# Minibinder variants against ribosome-binding factor A

Target, ribosome-binding factor A: MNWRSDKLKSMFLEELNMVISKREDLKEIAFFTITDVELIDEGKILNVYFSVYDTKEKLNEKIEILTAKLNEISNEIKGKIRKRIRTKFVPNIVFKYDNTPDRASRIEEIFKKINSKYSY

Starting binder: MSEEEKIEEIEEKLKEFVKEEARRRGGKIKKLIVRYPPEGDLASVLIKFENGYIAQFFLVSKDIEILKEMASVAIDALIEVIRRRKQ

A model of the two together, with the target as the first chain:
């Protein structure tokens, strides 16, 4: 059973990678990370933890936007996983904000560069 | 240079940068997926380490140097989390 759990987590993240990389509307969230993935409730729920890096002024807004978009994407990903692993059961996916280590000064420097002339 | 060639060059440079940064911090990579699709400037990075830990981050820029800075921040945070979980 452990290899099935690890395989499901890996496949979910691979599909998430592919779907997110093509989403034009996610460009506004500039910078985010999947920090952990856990399978609970006897494999019925997949918790996906994420963090967003932005200036403190915009952070709460971007957390809300990203959470909504990830939930919208989750149904598409479930369908793709069902096809790849040929199993009837794909857990419900729950996205949860994760308060990761604070790197505020480095993040502010990055966004300063984006806003000054390095942005597209 | 064509848009396709620019995208492939950025993808390759980011992939090599992530490999180097993770390895320099003691990470042994089992699988690395880097995508920088032609539709946009959203880079996605997935790292599976030999110890089973999986990290994933998403970065938005058309500038490879900005992508590298973002990746460095993400990798530093990731390595700190991994070290703390050894307990």
């Amino acid at each position: 059973m452990n290899w099935r759990s690890d395989k499901l987590k890996s496949m979910f993240l691979e599909e998430l990678n592919m779907v997110i990389s093509k989403r034009e509307d996610l460009k506004e969230i500039a910078f985010f990370t999947i920090t952990d993935v856990e399978l609970i409730d006897e494999g019925k729920i997949l918790n996906v933890y994420f963090s967003v890096y932005d200036t403190k002024e915009k952070l709460n807004e971007k957390i809300e936007i990203l959470t909504a978009k990830l939930n919208e994407i989750s149904n598409e990903i479930k369908g793709k996983i069902r096809k790849r692993i040929r199993t009837k059961f794909v857990p419900n996916i729950v996205f949860k904000y994760d308060n990761t280590p604070d790197r505020a000064s480095r993040i502010e420097e990055i966004f300063k560069k984006i806003n000054s002339k390095y942005s597209y | 240079m064509s848009e396709e060639e620019k995208i492939e060059e950025i993808e390759e440079k980011l992939k090599e940068f992530v490999k180097e940064e993770a390895r320099r911090r003691g990470g042994k990579i089992k699988k690395l997926i880097v995508r920088y699709p032609p539709e946009g400037d959203l880079a996605s990075v997935l790292i599976k380490f030999e110890n089973g830990y999986i990290a994933q981050f998403f970065l938005v820029s058309k500038d490879i140097e900005i992508l590298k800075e973002m990746a460095s921040v993400a990798i530093d945070a990731l390595i700190e989390v991994i070290r703390r979980r050894k307990q």

All structures and binding changes described here are computational predictions, not measurements.

## 1. V81A

Val81, in the binder's second helix, grazes target Pro101. V81A is predicted to leave binding as it is, and the starting design remains the current lead. Alanine makes no lasting target contact, which suggests that the valine contributes little here.

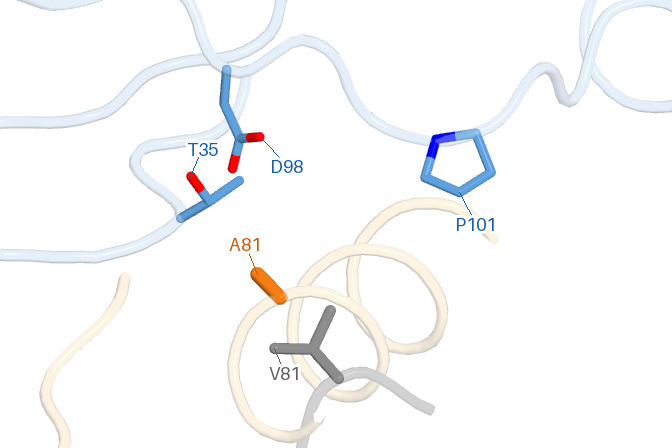
V81A near target Thr35, Asp98 and Pro101, with the old side chain gray, the new one orange and target residues blue. In every panel, a dashed line is a polar contact in that particular model; only those that persist from model to model count as bonds in the text.

## 2. F57A

Phe57, in the binder's third strand, rests against target Thr33. The F57A mutant looks like an improvement in predicted binding and becomes the current lead. Ala57 only brushes target Phe32 and Thr33, while binder Ala55 gains contact with target Thr35 and binder Lys31 loses its salt bridge to target Glu14. Removing the bulky ring may let the strand settle more comfortably against the target.

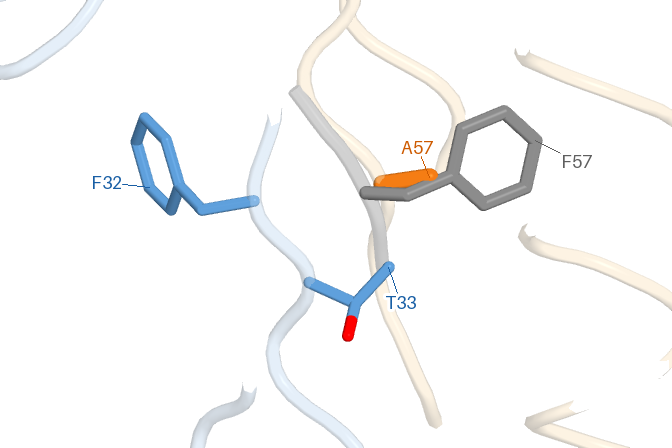
F57A beside target Phe32 and Thr33.

## 3. F58N

Binder Phe58, on the same strand, lies against target Ile20 and Phe32 and forms a backbone hydrogen bond with the latter. The F58N variant's predicted affinity sinks far below that of the current lead, and the mutation is dropped. The model cannot place this candidate reliably, so its contacts are unknown. A small polar amide is probably a poor substitute for a ring on this hydrophobic patch.

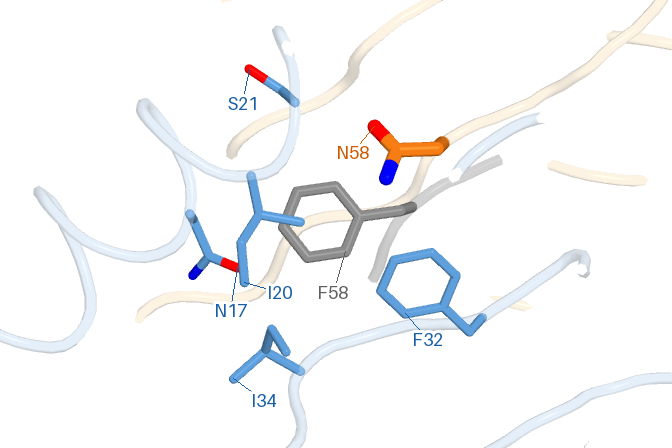
F58N among target Asn17, Ile20, Ser21, Phe32 and Ile34.

## 4. F58N and V73I

This candidate pairs F58N, which removes the ring beside target Ile20 and Phe32, with V73I in the second helix, where valine contacts target Phe31, Tyr53, Arg103 and Arg106. Against the current lead, the pair is predicted to make a far poorer binder, and neither is kept. Again no dependable binding geometry emerges. Because F58N alone does the same, the effect of V73I cannot be judged.

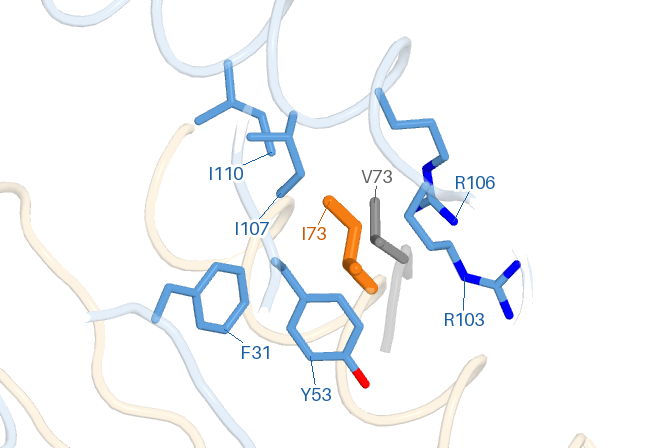
V73I among target Phe31, Tyr53, Arg103 and Arg106.

## 5. A74V and L78A

Both mutations lie in the binder's second helix, where Ala74 lightly touches target Phe31 and Thr33, and Leu78 leans on target Thr35. Computed affinity decreases sharply relative to the current lead, which is retained. Val74 meets Phe31, but Ala78 makes no persistent contact, and binder Leu42, Tyr53 and Ala55 lose contacts while others form elsewhere. Crowding at position 74 or a cavity at 78 could be responsible; the pair does not separate them.

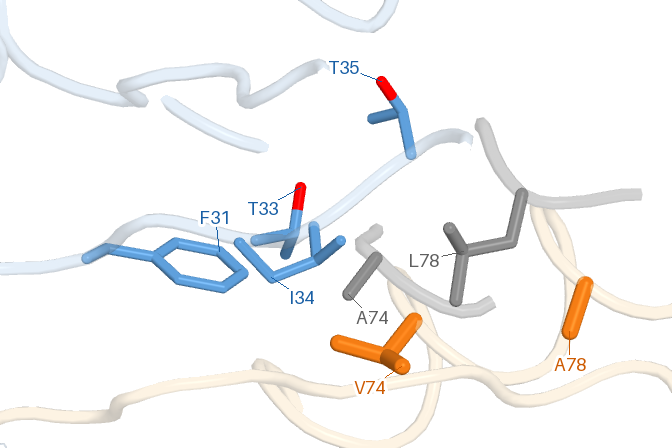
A74V and L78A near target Phe31, Thr33, Ile34 and Thr35.

## 6. D63V

Asp63, in a binder loop, forms a salt bridge with target Lys117. Following D63V, the modelled complex shows severely impaired binding, so aspartate stays. The candidate has no reliable docked arrangement. Valine cannot pair with lysine and may also suit the loop's shape less well.

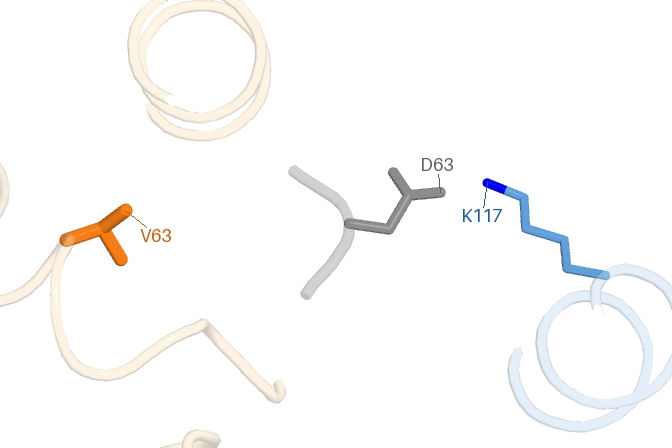
D63V near target Lys117, with the variant laid onto the earlier design's pose.

## 7. Q56A

Gln56, in the binder's third strand, contacts target Leu13 and Ile34; it hydrogen-bonds to the Leu13 backbone and pairs with Ile34 through its own main chain. Q56A is predicted to strengthen binding and joins F57A in the current lead. Alanine gives up the bond to Leu13 but keeps both packing contacts and the strand pairing, and binder Phe58 now reaches target Leu16. A small nonpolar side chain probably fits these hydrophobic neighbors better than a long polar one.

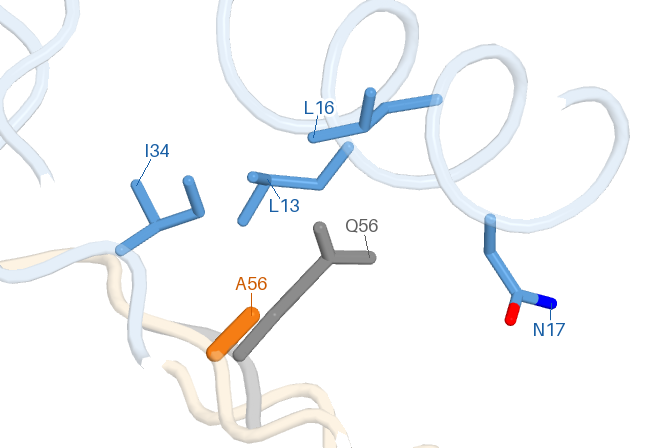
Q56A among target Leu13, Leu16, Asn17 and Ile34.

## 8. I54R and E80K

Binder Ile54, in the third strand, touches target Leu13, while Glu80, in the second helix, contacts target Pro101 and forms a salt bridge with Arg103. The double mutant looks like a gain in predicted binding, and both mutations enter the current lead. Arg54 forms a salt bridge with target Asp6 and lies along Lys9, Ser10 and Leu13; Lys80 merely skims target Asp102. Binder Val60 also gains a backbone hydrogen bond to target Ala30. Arginine's long stem and charged tip offer a plausible explanation, but neither mutation is tested alone.

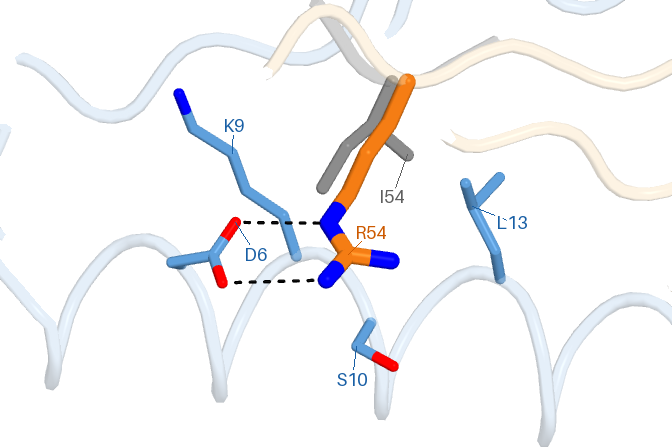
I54R alongside target Asp6, Lys9, Ser10 and Leu13.

## 9. F58N

In the current lead, binder Phe58 contacts target Asn17, Ile20 and Phe32, with a backbone bond to Phe32. The F58N variant's predicted affinity falls below the lead's, and phenylalanine is retained. This time the complex can be modelled: Asn58 hydrogen-bonds to Asn17 and touches target Ser21, but leaves Ile20 and Phe32. The new polar bond apparently cannot repay the lost packing and strand pairing.

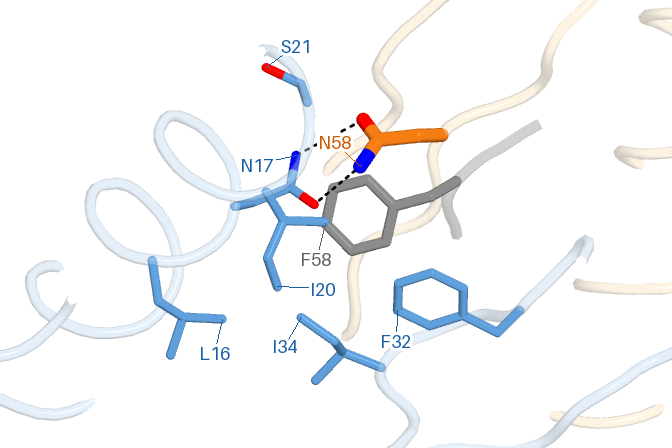
F58N near target Asn17, Ile20, Ser21 and Phe32.

## 10. V60Y

Val60, in the binder's third strand, sits against target Lys27 and Ala30 and shares a backbone hydrogen bond with Ala30. Against the current lead, V60Y is predicted to give a poorer binder and is set aside. Tyrosine preserves these interactions and adds target Leu26, but binder Ala56 loses its packing with target Ile34, and binder Tyr53 with target Asp36. The larger ring may shift the strand at a cost farther along it.

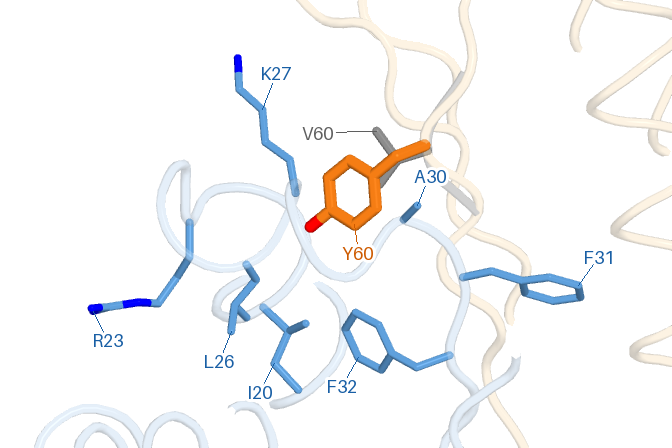
V60Y beside target Leu26, Lys27 and Ala30.

## 11. A77M

Ala77, in the binder's second helix, nestles against target Tyr53 and Pro101. With A77M, computed affinity drops steeply relative to the current lead, so alanine remains. Methionine keeps contact with Tyr53 but not Pro101. The space is probably too tight for a long side chain.

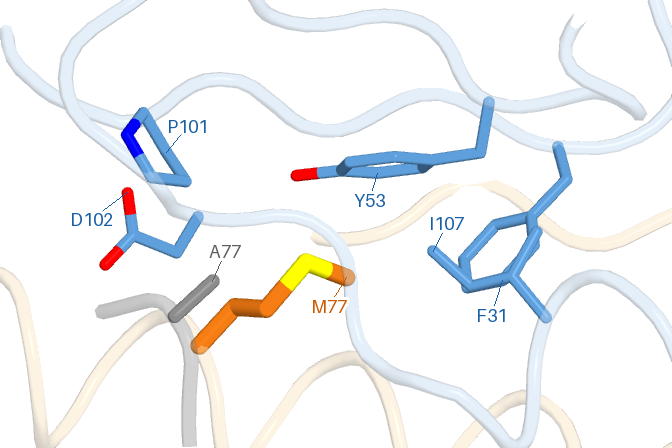
A77M among target Phe31, Tyr53 and Pro101.

## 12. R84A

Arg84, near the end of the same helix, contacts target Thr100. Following R84A, the complex shows essentially unchanged predicted binding, and the current lead stands. Alanine scarcely reaches Thr100, suggesting that this peripheral contact is dispensable.

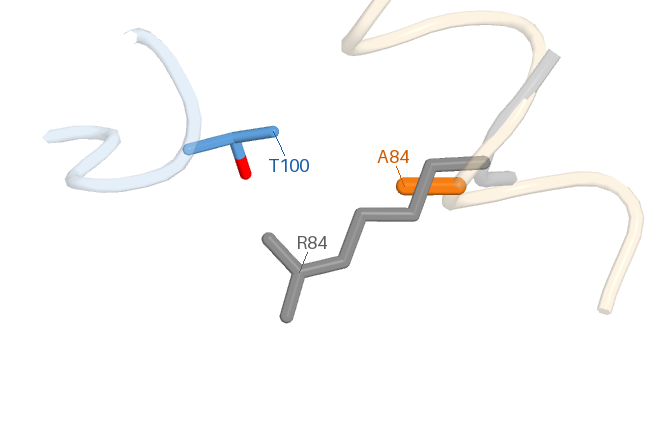
R84A beside target Thr100.

## 13. V81A

Binder Val81 now rests against both target Thr100 and Pro101. V81A is predicted to make little difference to binding and is not adopted. Ala81 has no stable target contact, and binder Ala77 loses its hold on Pro101. These contacts appear to matter little, so the penalty for A77M more likely reflects bulk than separation from Pro101.

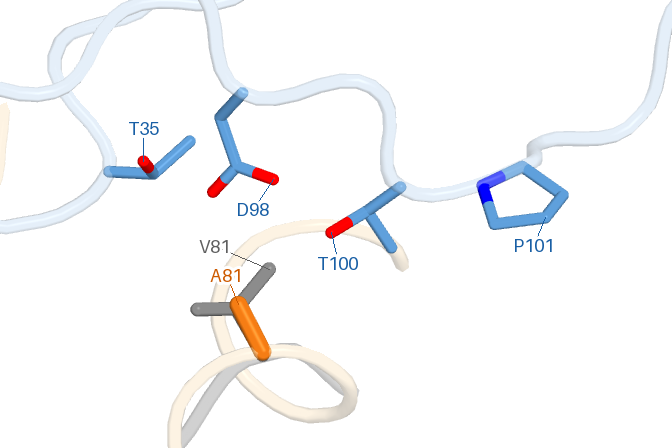
V81A near target Thr100 and Pro101.

## 14. L78I

Leu78, in the binder's second helix, lies against target Thr35. The L78I mutant looks about even in predicted binding, and leucine is kept. Isoleucine touches both Thr33 and Thr35 of the target, while binder Val60 loses its backbone bond to target Ala30. Either of these similarly sized aliphatic side chains seems to serve.

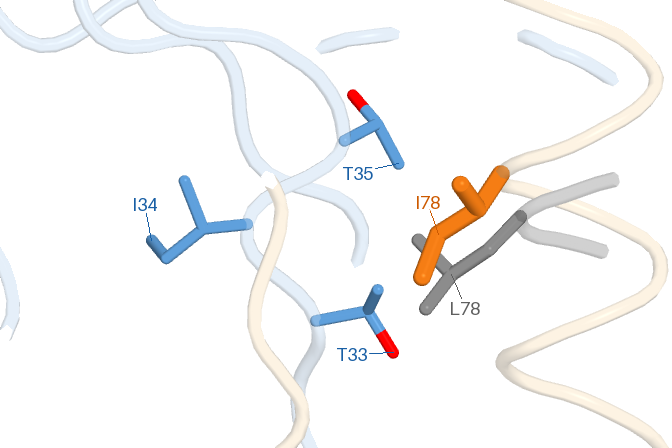
L78I beside target Thr33, Ile34 and Thr35.

## 15. Y53F

The binder's own Tyr53, in the third strand, contacts target Asp36. The Y53F variant's predicted affinity stays about level with the current lead, which is unchanged. Phenylalanine makes the same contact, implying that the hydroxyl adds little.

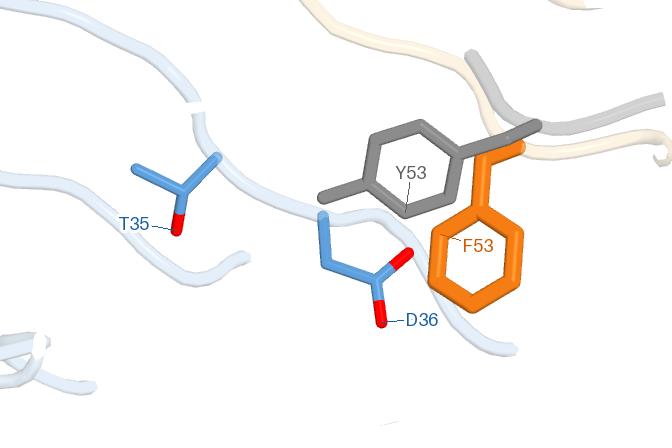
Y53F near target Thr35 and Asp36.

## 16. F58Q

F58Q replaces the binder ring that lies against target Asn17, Ile20 and Phe32. Against the current lead, it is predicted to yield a far poorer binder and is discarded. Glutamine hydrogen-bonds to Asn17 and retains both the contacts with Ile20 and Phe32 and the backbone pairing, although binder Ala56 loses its packing with target Ile34. The contacts alone do not explain so large a loss. As with asparagine, burying an amide in place of an aromatic ring is probably costly.

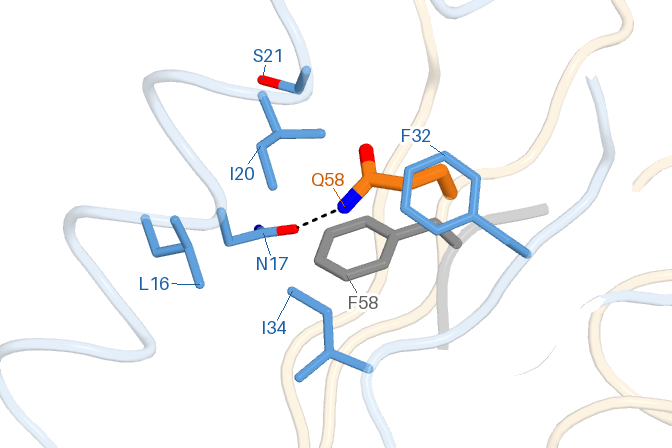
F58Q among target Asn17, Ile20 and Phe32.

## 17. I33T and F58N

Ile33, in the binder's first strand, has no consistent target contact, whereas Phe58 engages target Asn17, Ile20 and Phe32. Computed affinity decreases greatly relative to the current lead, and neither mutation is carried forward. Thr33 likewise stays clear of the target, and Asn58 again trades the hydrophobic patch for Asn17 and Ser21. The loss is larger than with F58N alone on this lead, so I33T may add a penalty, perhaps within the binder's fold; its contacts offer no explanation.

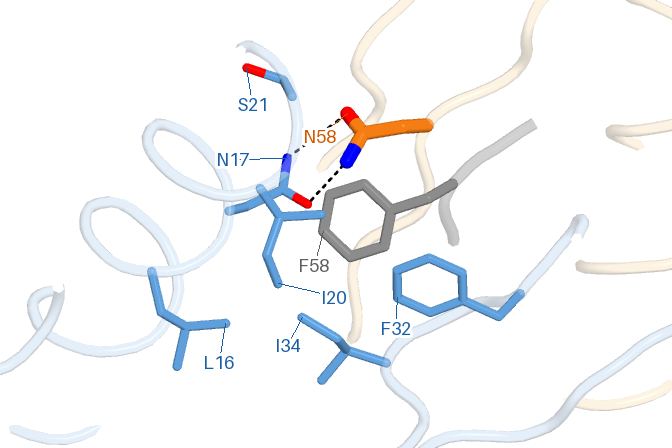
F58N near target Asn17, Ile20, Ser21 and Phe32 in the double mutant.

## Final design

The best design is candidate 8, which carries I54R, Q56A, F57A and E80K. Its interface is modelled with confidence, and it is predicted to bind far better than the starting design.

Final binder: MSEEEKIEEIEEKLKEFVKEEARRRGGKIKKLIVRYPPEGDLASVLIKFENGYRAAAFLVSKDIEILKEMASVAIDALIKVIRRRKQ

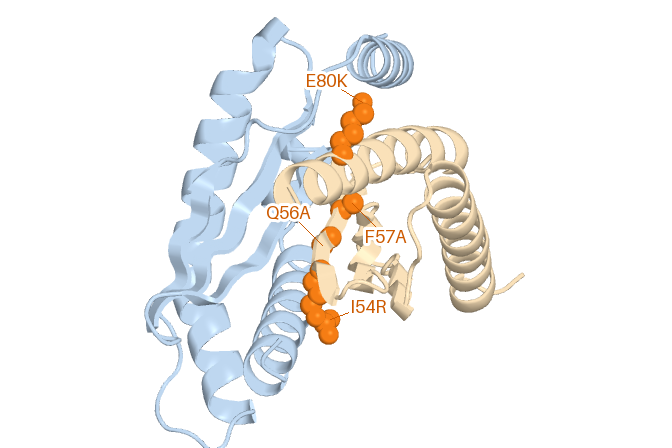
The final complex, with the target pale blue, the binder pale orange and side chains that differ from the start shown as orange spheres.

## What the predictions favor

The predictions favor a binder strand whose positions 56, 58 and 60 pair with the backbone of target Ile34, Phe32 and Ala30. Along it, they prefer alanine at 56 and 57, phenylalanine at 58 against target Ile20 and Phe32, and compact valine at 60. Arginine at 54, reaching target Asp6, is favored in combination with Lys80.

The binder's second helix covers target Phe31, Tyr53 and Ile110 with nonpolar residues, including Met70, Val73 and Ala77. Position 77 appears to need a small side chain, and 78 accepts leucine or isoleucine. In the preceding loop, aspartate at 63 is favored opposite target Lys117. Alanine at 81 or 84 and phenylalanine at 53 are each tolerated without gain.

The changes to avoid are polar amides at 58, extra bulk at 60 or 77, valine at 63, and A74V combined with L78A.